# Shaping an antibody interface against a HutD family protein

How can one antibody suit a surface that mixes positive and negative charges, exposed backbone and small hydrophobic patches? This site on a HutD family protein from Gluconacetobacter posed that problem. Covering a nonpolar surface is generally favorable, but every polar group buried along with it gives up water and needs a new partner.

The target sequence: MRILRSADYRRMKWKNGGGETVEIAVFPAHATLDNFAWRISMATVASDGSFSIFDDCDRTLSILSGKGMTLAGAGGAGVHLTTAGAPYAFPADAATTATLTDGRVTDLNVMSRRTIMSHSMTRMTVDGEASVQTTGGTIALFCHDGRLAATRGGTVVSLAAQDCLIVDDMAGQSLNLSGKASFFTIRFNEIPQ

The starting antibody Fv: VH: EVQLVQSGAEVKKPGSSVKVSCKASGGDLRNSEISWVRQAPGQGLEWMGVIFTLYGMTNYAQKFQGRVTITADESTSTAYMELSSLRSEDTAVYYCARHPLFPRYRRDHYWGQGTLVTVSS VL: NFMLTQPHSVSESPGKTVTISCTRSSGDIGSEYVQWYQQRPGSAPTTVIYEDDERLSGVPDRFSGSIDSSSNSASLTISGLKTEDEADYYCQSFDNRVRQWVFGGGTKLTVL

Folding the sequences together gives this model.
């Protein structure tokens, strides 16, 4: 398991002053924006604008805070995203713009290179105990609010808001969760060649 | 069983270049990270750089930036490391190592036998 | 930029247990996987542990890896020590801030 703490993330302010990107995790470990297989990031968006184009990538976006945004060009004009909405999947190589509803928005962004990896993202809650089943790929747990504990093989890891846990699992195992939190489960699977 | 077989020992003069080969036997280099690591006499392991064979993308240790070039030829299952502007302190054994790219292959770790490069006047 | 610090040498008798530490100077040890390599005299390194605590195929189960967040360190533990375990041992991890792989300085294990 890889335990990623919010205080350690790389933070990159945009040149235009319109936002900030926070890199949470990337695969392979030394990958850049041009050669990643998958990437998890947060963005704080302070003004309307266009998403950068990522060739051969699929993207899933979730709103973490703020009043939301409306997307245009991502396979359906007028898609409105809020903190209550399900994660929204769209092509990262399609021209897409965002219009903020009212003020700053922070989002969680997951990308994977379409010919190499697939991904899915699910918004989850726990109040007590739960489990997440594995299917042999990589699972990321991103704690949104509250505190999430994860247990594998007797080892307990506690995640505060914006912390992330990366688990490379064998098929047929489960990850035991506890606490009182809202979080995201992100699953990565390789595309067979 | 996969093996990484490196080219033979070389003696070089200061200021010259060396190119070491690393051939996969019993498999290929596809979907792999191929790292180059050196070890000076009596010293520890030092990472030099890596190539992703999927994209041909490279990342070099800061110390070697501008002097090292790592390439791979998937048709011959051979990776190469070239070090230029050789100095006496570049005398070392040079290893290649294969690391898997994807989680389900994370157990496929292999090291080459090493190539001694001696830099002397 | 962080460093991985290992003891220069450790020694122990056959049949006993030895632990080799690998301490990360800055940032959390648990944020990136730790690998362990064995290098017998005159030989190339071999991988013994990957992803913190996973043994490579063919590595005896008396070798184990662990992470200790409180001391910000990784450990390689060898129980039931045998004379064939006499080797140099290196830890390795990734420095995500500069995108560089980092080796520890190495530990010489002597079996007395």
């Amino acid at each position: 398991m890889r335990i990623l703490r919010s205080a350690d993330y790389r933070r990159m302010k945009w040149k235009n002053g319109g936002g900030e990107t926070v890199e949470i995790a990337v695969f392979p470990a030394h990958a850049t924006l041009d050669n990643f297989a998958w990437r998890i990031s947060m963005a704080t968006v302070a003004s309307d604008g266009s998403f950068s184009i990522f060739d051969d990538c699929d993207r899933t976006l979730s709103i973490l805070s703020g009043k939301g945004m409306t997307l245009a060009g991502a396979g359906g004009a007028g898609v409105h995203l809020t903190t209550a909405g399900a994660p929204y999947a769209f092509p990262a190589d399609a021209a897409t713009t965002a219009t903020l509803t009212d003020g700053r928005v922070t989002d969680l962004n997951v990308m994977s290179r379409r010919t190499i990896m697939s991904h899915s993202m699910t918004r989850m809650t726990v109040d007590g105990e739960a489990s997440v089943q594995t299917t042999g790929g990589t699972i990321a747990l991103f704690c949104h609010d509250g505190r999430l504990a994860a247990t594998r093989g007797g080892t307990v890891v506690s995640l505060a808001a914006q912390d992330c846990l990366i688990v490379d699992d064998m098929a047929g195992q489960s990850l035991n969760l506890s606490g009182k939190a809202s979080f995201f489960t992100i699953r990565f699977n390789e595309i067979p060649q | 069983e996969v093996q990484l077989v490196q080219s033979g020992a070389e003696v070089k003069k200061p200021g010259s270049s060396v190119k070491v080969s690393c051939k996969a036997s019993g498999g290929d280099l596809r979907n792999s990270e191929i790292s180059w690591v050196r070890q000076a006499p009596g010293q520890g392991l030092e990472w030099m750089g890596v190539i992703f064979t999927l994209y041909g993308m490279t990342n070099y240790a800061q110390k070697f930036q501008g002097r090292v070039t790592i390439t791979a030829d998937e048709s011959t299952s051979t990776a190469y490391m070239e070090l230029s502007s050789l100095r006496s302190e570049d005398t070392a054994v040079y290893y290649c190592a294969r690391h898997p790219l994807f989680p389900r292959y994370r157990r496929d770790h292999y090291w080459g036998q090493g190539t001694l490069v001696t830099v002397s006047s | 930029n962080f460093m991985l610090t290992q003891p220069h040498s450790v020694s122990e008798s056959p049949g006993k247990t030895v632990t080799i530490s690998c301490t990360r100077s800055s940032g959390d040890i648990g944020s990136e996987y730790v690998q362990w390599y064995q290098q017998r005299p005159g030989s190339a390194p071999t991988t013994v542990i990957y992803e913190d605590d996973e043994r490579l195929s063919g590595v005896p189960d008396r070798f184990s890896g662990s992470i200790d967040s409180s001391s910000n360190s990784a450990s390689l533990t060898i129980s039931g020590l045998k004379t064939e375990d006499e080797a140099d041992y290196y830890c390795q991890s990734f420095d995500n801030r500069v995108r560089q792989w980092v080796f520890g300085g190495g530990t010489k294990l002597t079996v007395l």

All structures and binding effects here came from calculation, not experiment. The prefixes H: and L: mark the antibody's heavy and light chains, and target residues have no prefix. Numbering is sequential along each chain. Each variant was built on, and compared with, the best design so far, called the working design.

## 1. L:D28Q/L:R99M

With L:D28Q/L:R99M, computed binding went down sharply. L:D28 had sat near the like-charged D8. L:R99, though close to R10, had formed a salt bridge with E23 and a hydrogen bond to the A31 backbone. Losing those bonds may have outweighed any relief from repulsion, but the variant could not be placed reliably, and neither substitution was tested alone.

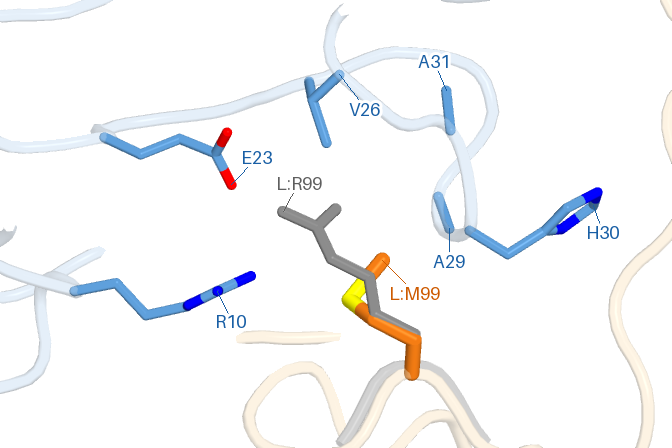
L:R99M laid onto the earlier design's pose near R10, E23 and A31, with the old side chain gray, the new one orange and target residues blue. In every panel, a dashed line is a polar contact in that particular model; the text goes by what most predictions agree on, which may be fewer bonds.

## 2. L:S31Y

L:S31Y was predicted to be very harmful. This CDR-L1 serine had shared a backbone hydrogen bond with R2. A bulky ring might not fit so close to the target strand, although no trustworthy structure emerged to confirm this.

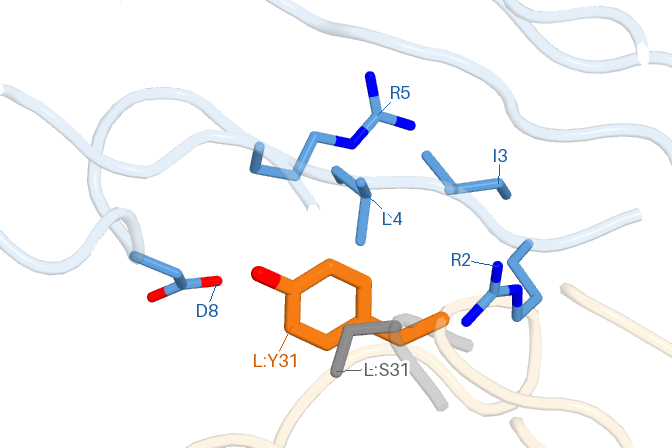
L:S31Y beside R2, I3, L4, R5 and D8.

## 3. H:F102L/L:D52I

The calculation disfavored H:F102L/L:D52I. In CDR-H3, H:F102 had rested against F27, I116, M117 and E190, whereas leucine reached only E190. Light-chain position 52 grazed M1 with either residue, and the bond between L:S31 and R2 disappeared. Lost aromatic packing seemed the likelier cause, though the pairing left this uncertain.

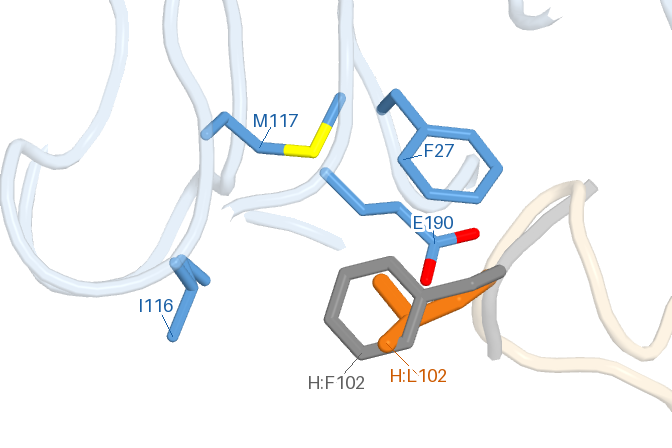
H:F102L among F27, I116, M117 and E190.

## 4. L:S31I

L:S31I was predicted to diminish binding greatly. Like tyrosine, isoleucine yielded no dependable model of the complex. Both an aromatic and a branched replacement had now fared badly, suggesting that this spot beside R2 suited a small, polar residue.

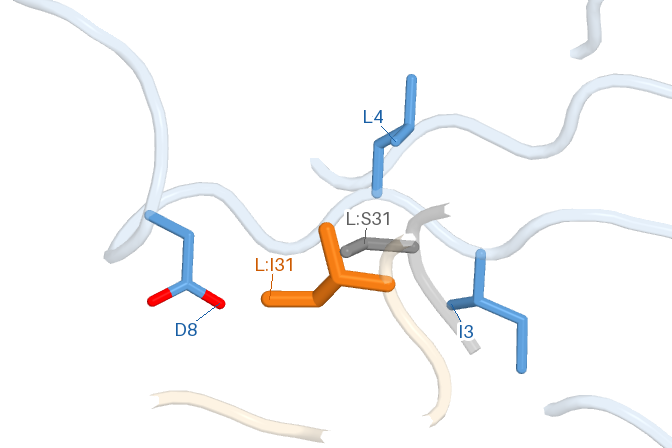
L:S31I near I3, L4 and D8.

## 5. H:Y55F

H:Y55F was predicted to boost binding and entered the working design. The CDR-H2 tyrosine had lain against N35, R113 and I116 and hydrogen-bonded to R113. Phenylalanine gave up that bond, kept all three neighbors and added F36. Perhaps the hydroxyl had not repaid the cost of leaving water, or its removal let the ring settle better.

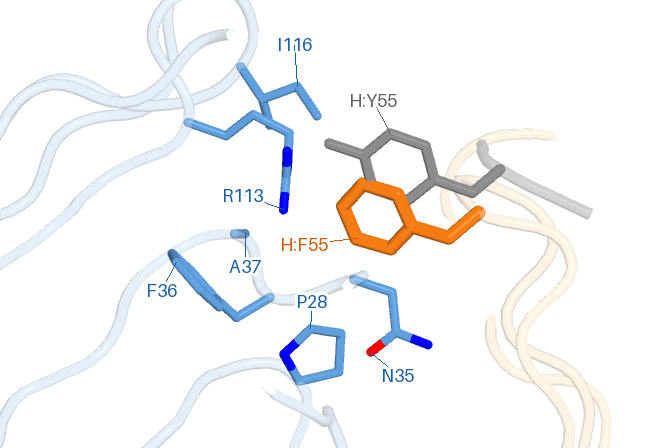
H:Y55F with N35, F36, R113 and I116.

## 6. L:R97F

L:R97F left computed binding about level and was not kept. This CDR-L3 arginine had paired with D8 in the starting model but only brushed R10 in the working design. Phenylalanine found no lasting partner, while L:R99 gained a backbone hydrogen bond with H30. The side chain at position 97 apparently contributed little.

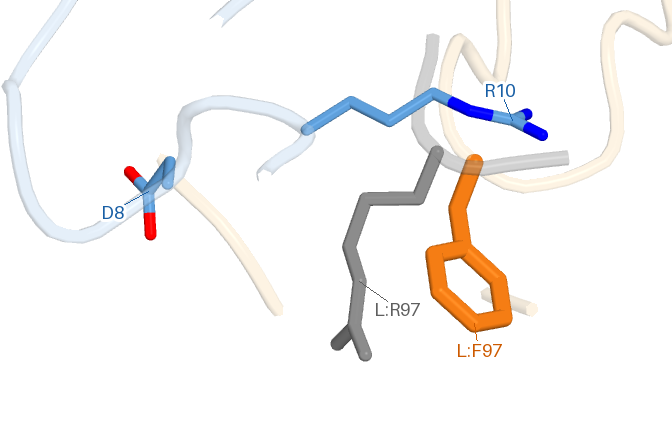
L:R97F near D8 and R10.

## 7. L:F94V

L:F94V was strongly disfavored by the calculation. The CDR-L3 phenylalanine had covered A29 and H30, but the shorter valine reached only H30. H:N59 also lost its contact with H30, and L:S31 its bond to R2, so the ring may have helped seat both antibody chains.

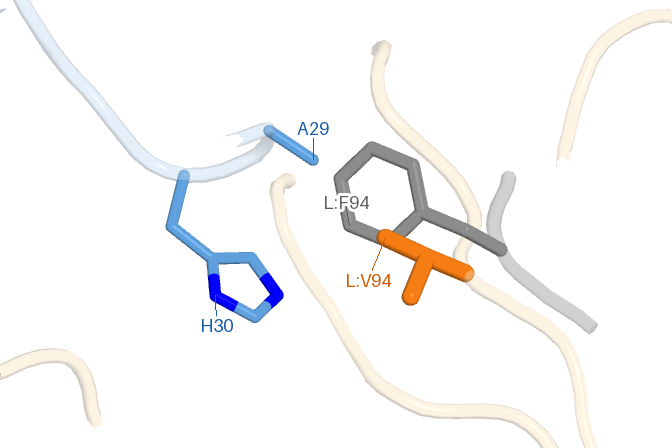
L:F94V beside A29 and H30.

## 8. L:R99K

L:R99K was predicted to be harmless but offered no gain, so arginine stayed. Lysine preserved the E23 salt bridge, hydrogen-bonded to the backbone of A29 instead of A31, and no longer lay against H30 or close to R10. A positive charge within reach of E23 seemed to matter more than its exact shape.

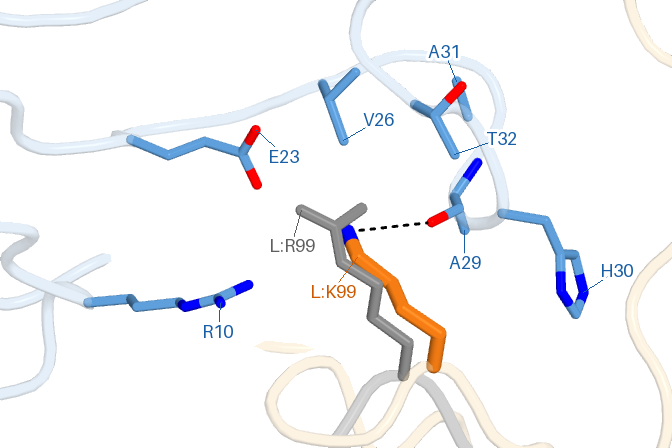
L:R99K with R10, E23, A29, H30 and A31.

## 9. H:M57L/H:P103L

With H:M57L/H:P103L, computed binding went up, and both substitutions were carried forward. Proline had only skimmed G136, T138 and D168. H:L103 nestled against G137 and D168 and made a backbone hydrogen bond with E190, plausibly because leucine has the amide hydrogen that proline lacks. Meanwhile, H:L57 kept N35 but lost methionine's contacts with H30 and A31, and H:L101 and H:F102 lost touch with F27. The contacts pointed toward position 103, but no variant isolated its effect.

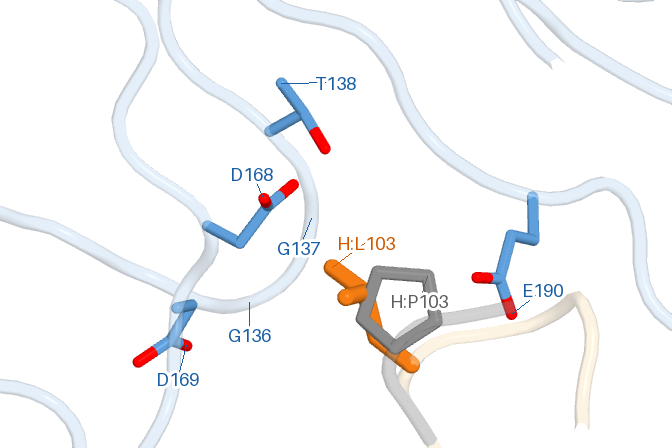
H:P103L among G136, G137, T138, D168 and E190.

## 10. L:E54M

L:E54M made little difference to predicted binding and was set aside. Neither glutamate nor methionine at this CDR-L2 position touched the target consistently, so the added hydrophobic surface presumably had nothing to cover.

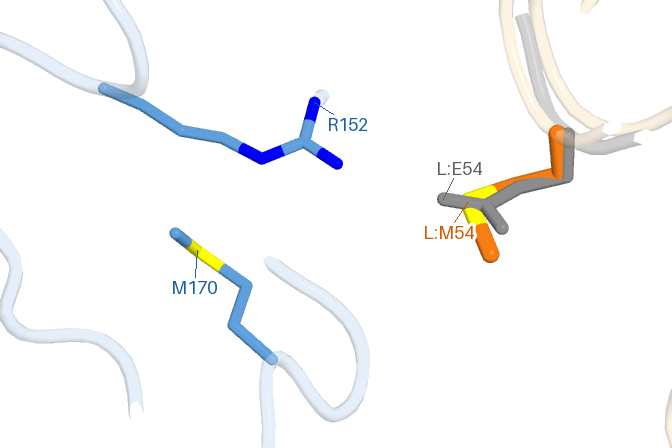
L:E54M with R152 and M170.

## 11. H:H99K/L:F94V

H:H99K/L:F94V was predicted to be harmful. Heavy-chain position 99 had no stable target contact before or after, while valine lost both A29 and H30. Contacts from H:V50 to H30 and L:S31 to R2 also vanished, though H:L57 gained A31 and H:R104 gained P192. Given variant 7, removing the ring was the probable cause.

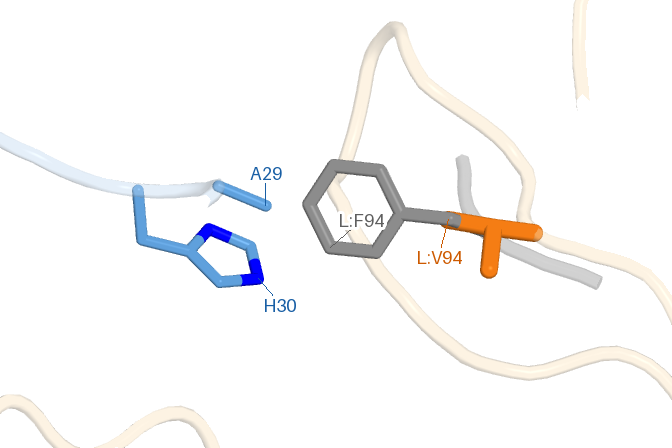
L:F94V with A29 and H30.

## 12. L:N96L

L:N96L sent computed binding steeply down. The CDR-L3 asparagine had shared a backbone hydrogen bond with R10, whereas leucine merely grazed A29. H:F102 regained F27 and L:D28 was no longer close to D8, but these changes did not compensate. Asparagine's polar amide may have helped hold the loop in place.

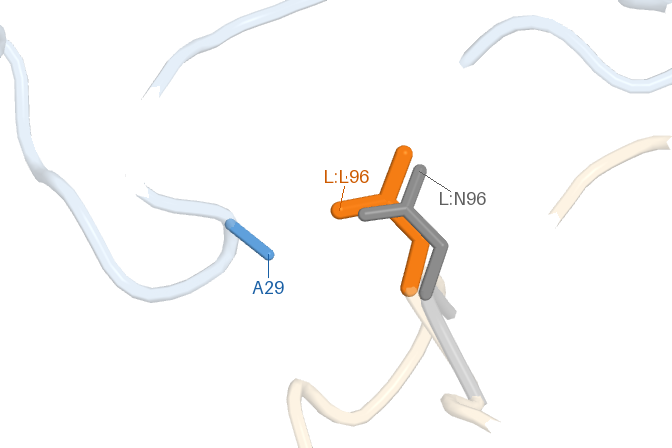
L:N96L near A29.

## 13. L:R99K

Tried on the updated working design, L:R99K was again neutral in the calculation and was not adopted. Lysine once more kept E23 and exchanged the A31 backbone for that of A29, this time remaining near R10. This supported the view that either basic residue could serve.

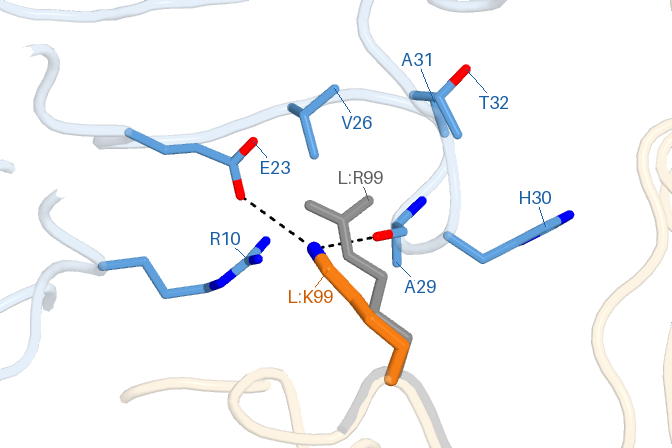
L:R99K among R10, E23, A29 and A31.

## 14. H:R106K/L:W101D

The calculation favored H:R106K/L:W101D, which became the working design. The CDR-L3 tryptophan had made no consistent target contact, but aspartate formed a hydrogen bond with H30, a natural pairing of carboxylate and histidine. In CDR-H3, H:R106 had leaned on M170, whereas lysine just brushed D168. H:F55 traded R113 for P28 and A37, and H:L57 gained A31. The new bond was a plausible contributor, though the two substitutions were never separated.

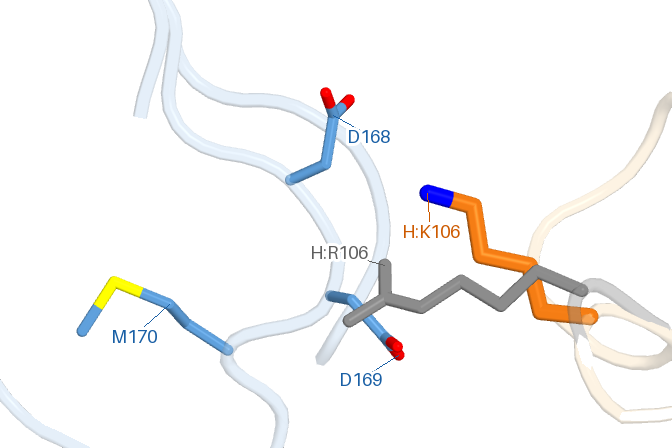
H:R106K near D168, D169 and M170.

## 15. L:Y33D/L:R99E

L:Y33D/L:R99E was predicted to diminish binding severely. L:Y33 had covered M1, R2 and D168 and hydrogen-bonded to D168. Aspartate replaced all this with a like charge beside D168. L:E99 lost arginine's bonds to E23 and A31 and scarcely reached H30. H:W47 also lost H30, and H:F55 returned from P28 and A37 to R113. Both substitutions put an acid where the partner had been acidic, so either could have contributed.

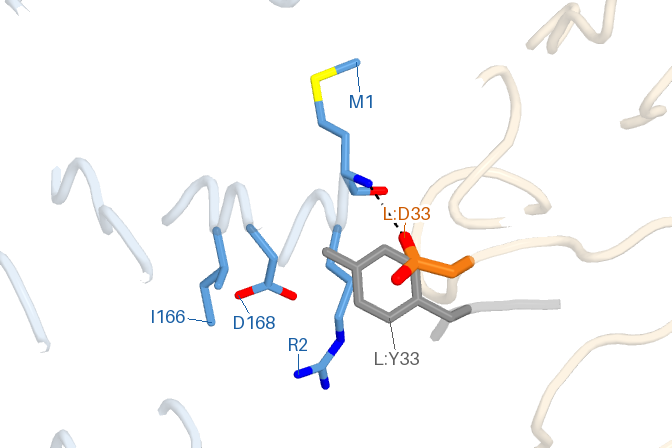
L:Y33D with M1, R2, I166 and D168.

## The resulting design and what the target wants

The best design was variant 14, carrying H:Y55F/H:M57L/H:P103L/H:R106K/L:W101D. Its predicted binding was far better than that of the starting antibody.

Its sequence: VH: EVQLVQSGAEVKKPGSSVKVSCKASGGDLRNSEISWVRQAPGQGLEWMGVIFTLFGLTNYAQKFQGRVTITADESTSTAYMELSSLRSEDTAVYYCARHPLFLRYKRDHYWGQGTLVTVSS VL: NFMLTQPHSVSESPGKTVTISCTRSSGDIGSEYVQWYQQRPGSAPTTVIYEDDERLSGVPDRFSGSIDSSSNSASLTISGLKTEDEADYYCQSFDNRVRQDVFGGGTKLTVL

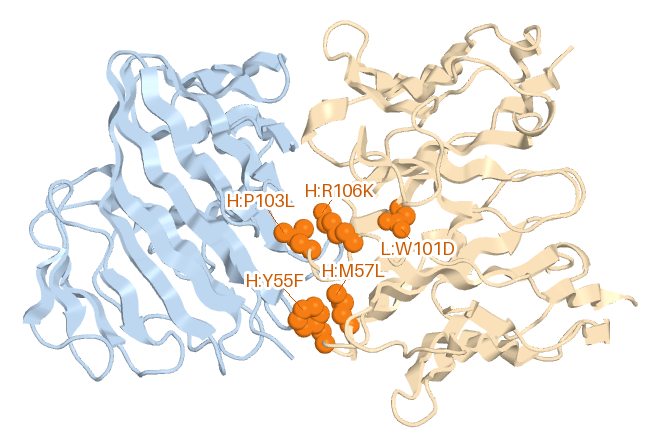
The whole final complex, with the target pale blue, the antibody pale orange and side chains that differ from the start as orange spheres.

The predictions favored nonpolar packing around P28, H30 and I116. The clearest cases were H:F55, preferred without a hydroxyl, and L:F94, whose ring valine could not replace. H:F102 probably belonged with them. Leucines at heavy-chain positions 57 and 103 were favored as a pair, as was H:K106 together with L:D101, a hydrogen-bonding partner for H30.

Along the polar part of the site, the predictions favored keeping the small L:S31 beside R2 and the amide-bearing L:N96 near R10. They accepted arginine or lysine at light-chain position 99, facing E23, and less directly supported L:Y33 against M1, R2 and D168. They argued against bulky replacements for L:S31, a hydrophobic replacement for L:N96, shrinking well-packed rings and, on the evidence of one paired change, pointing new acids toward E23 and D168.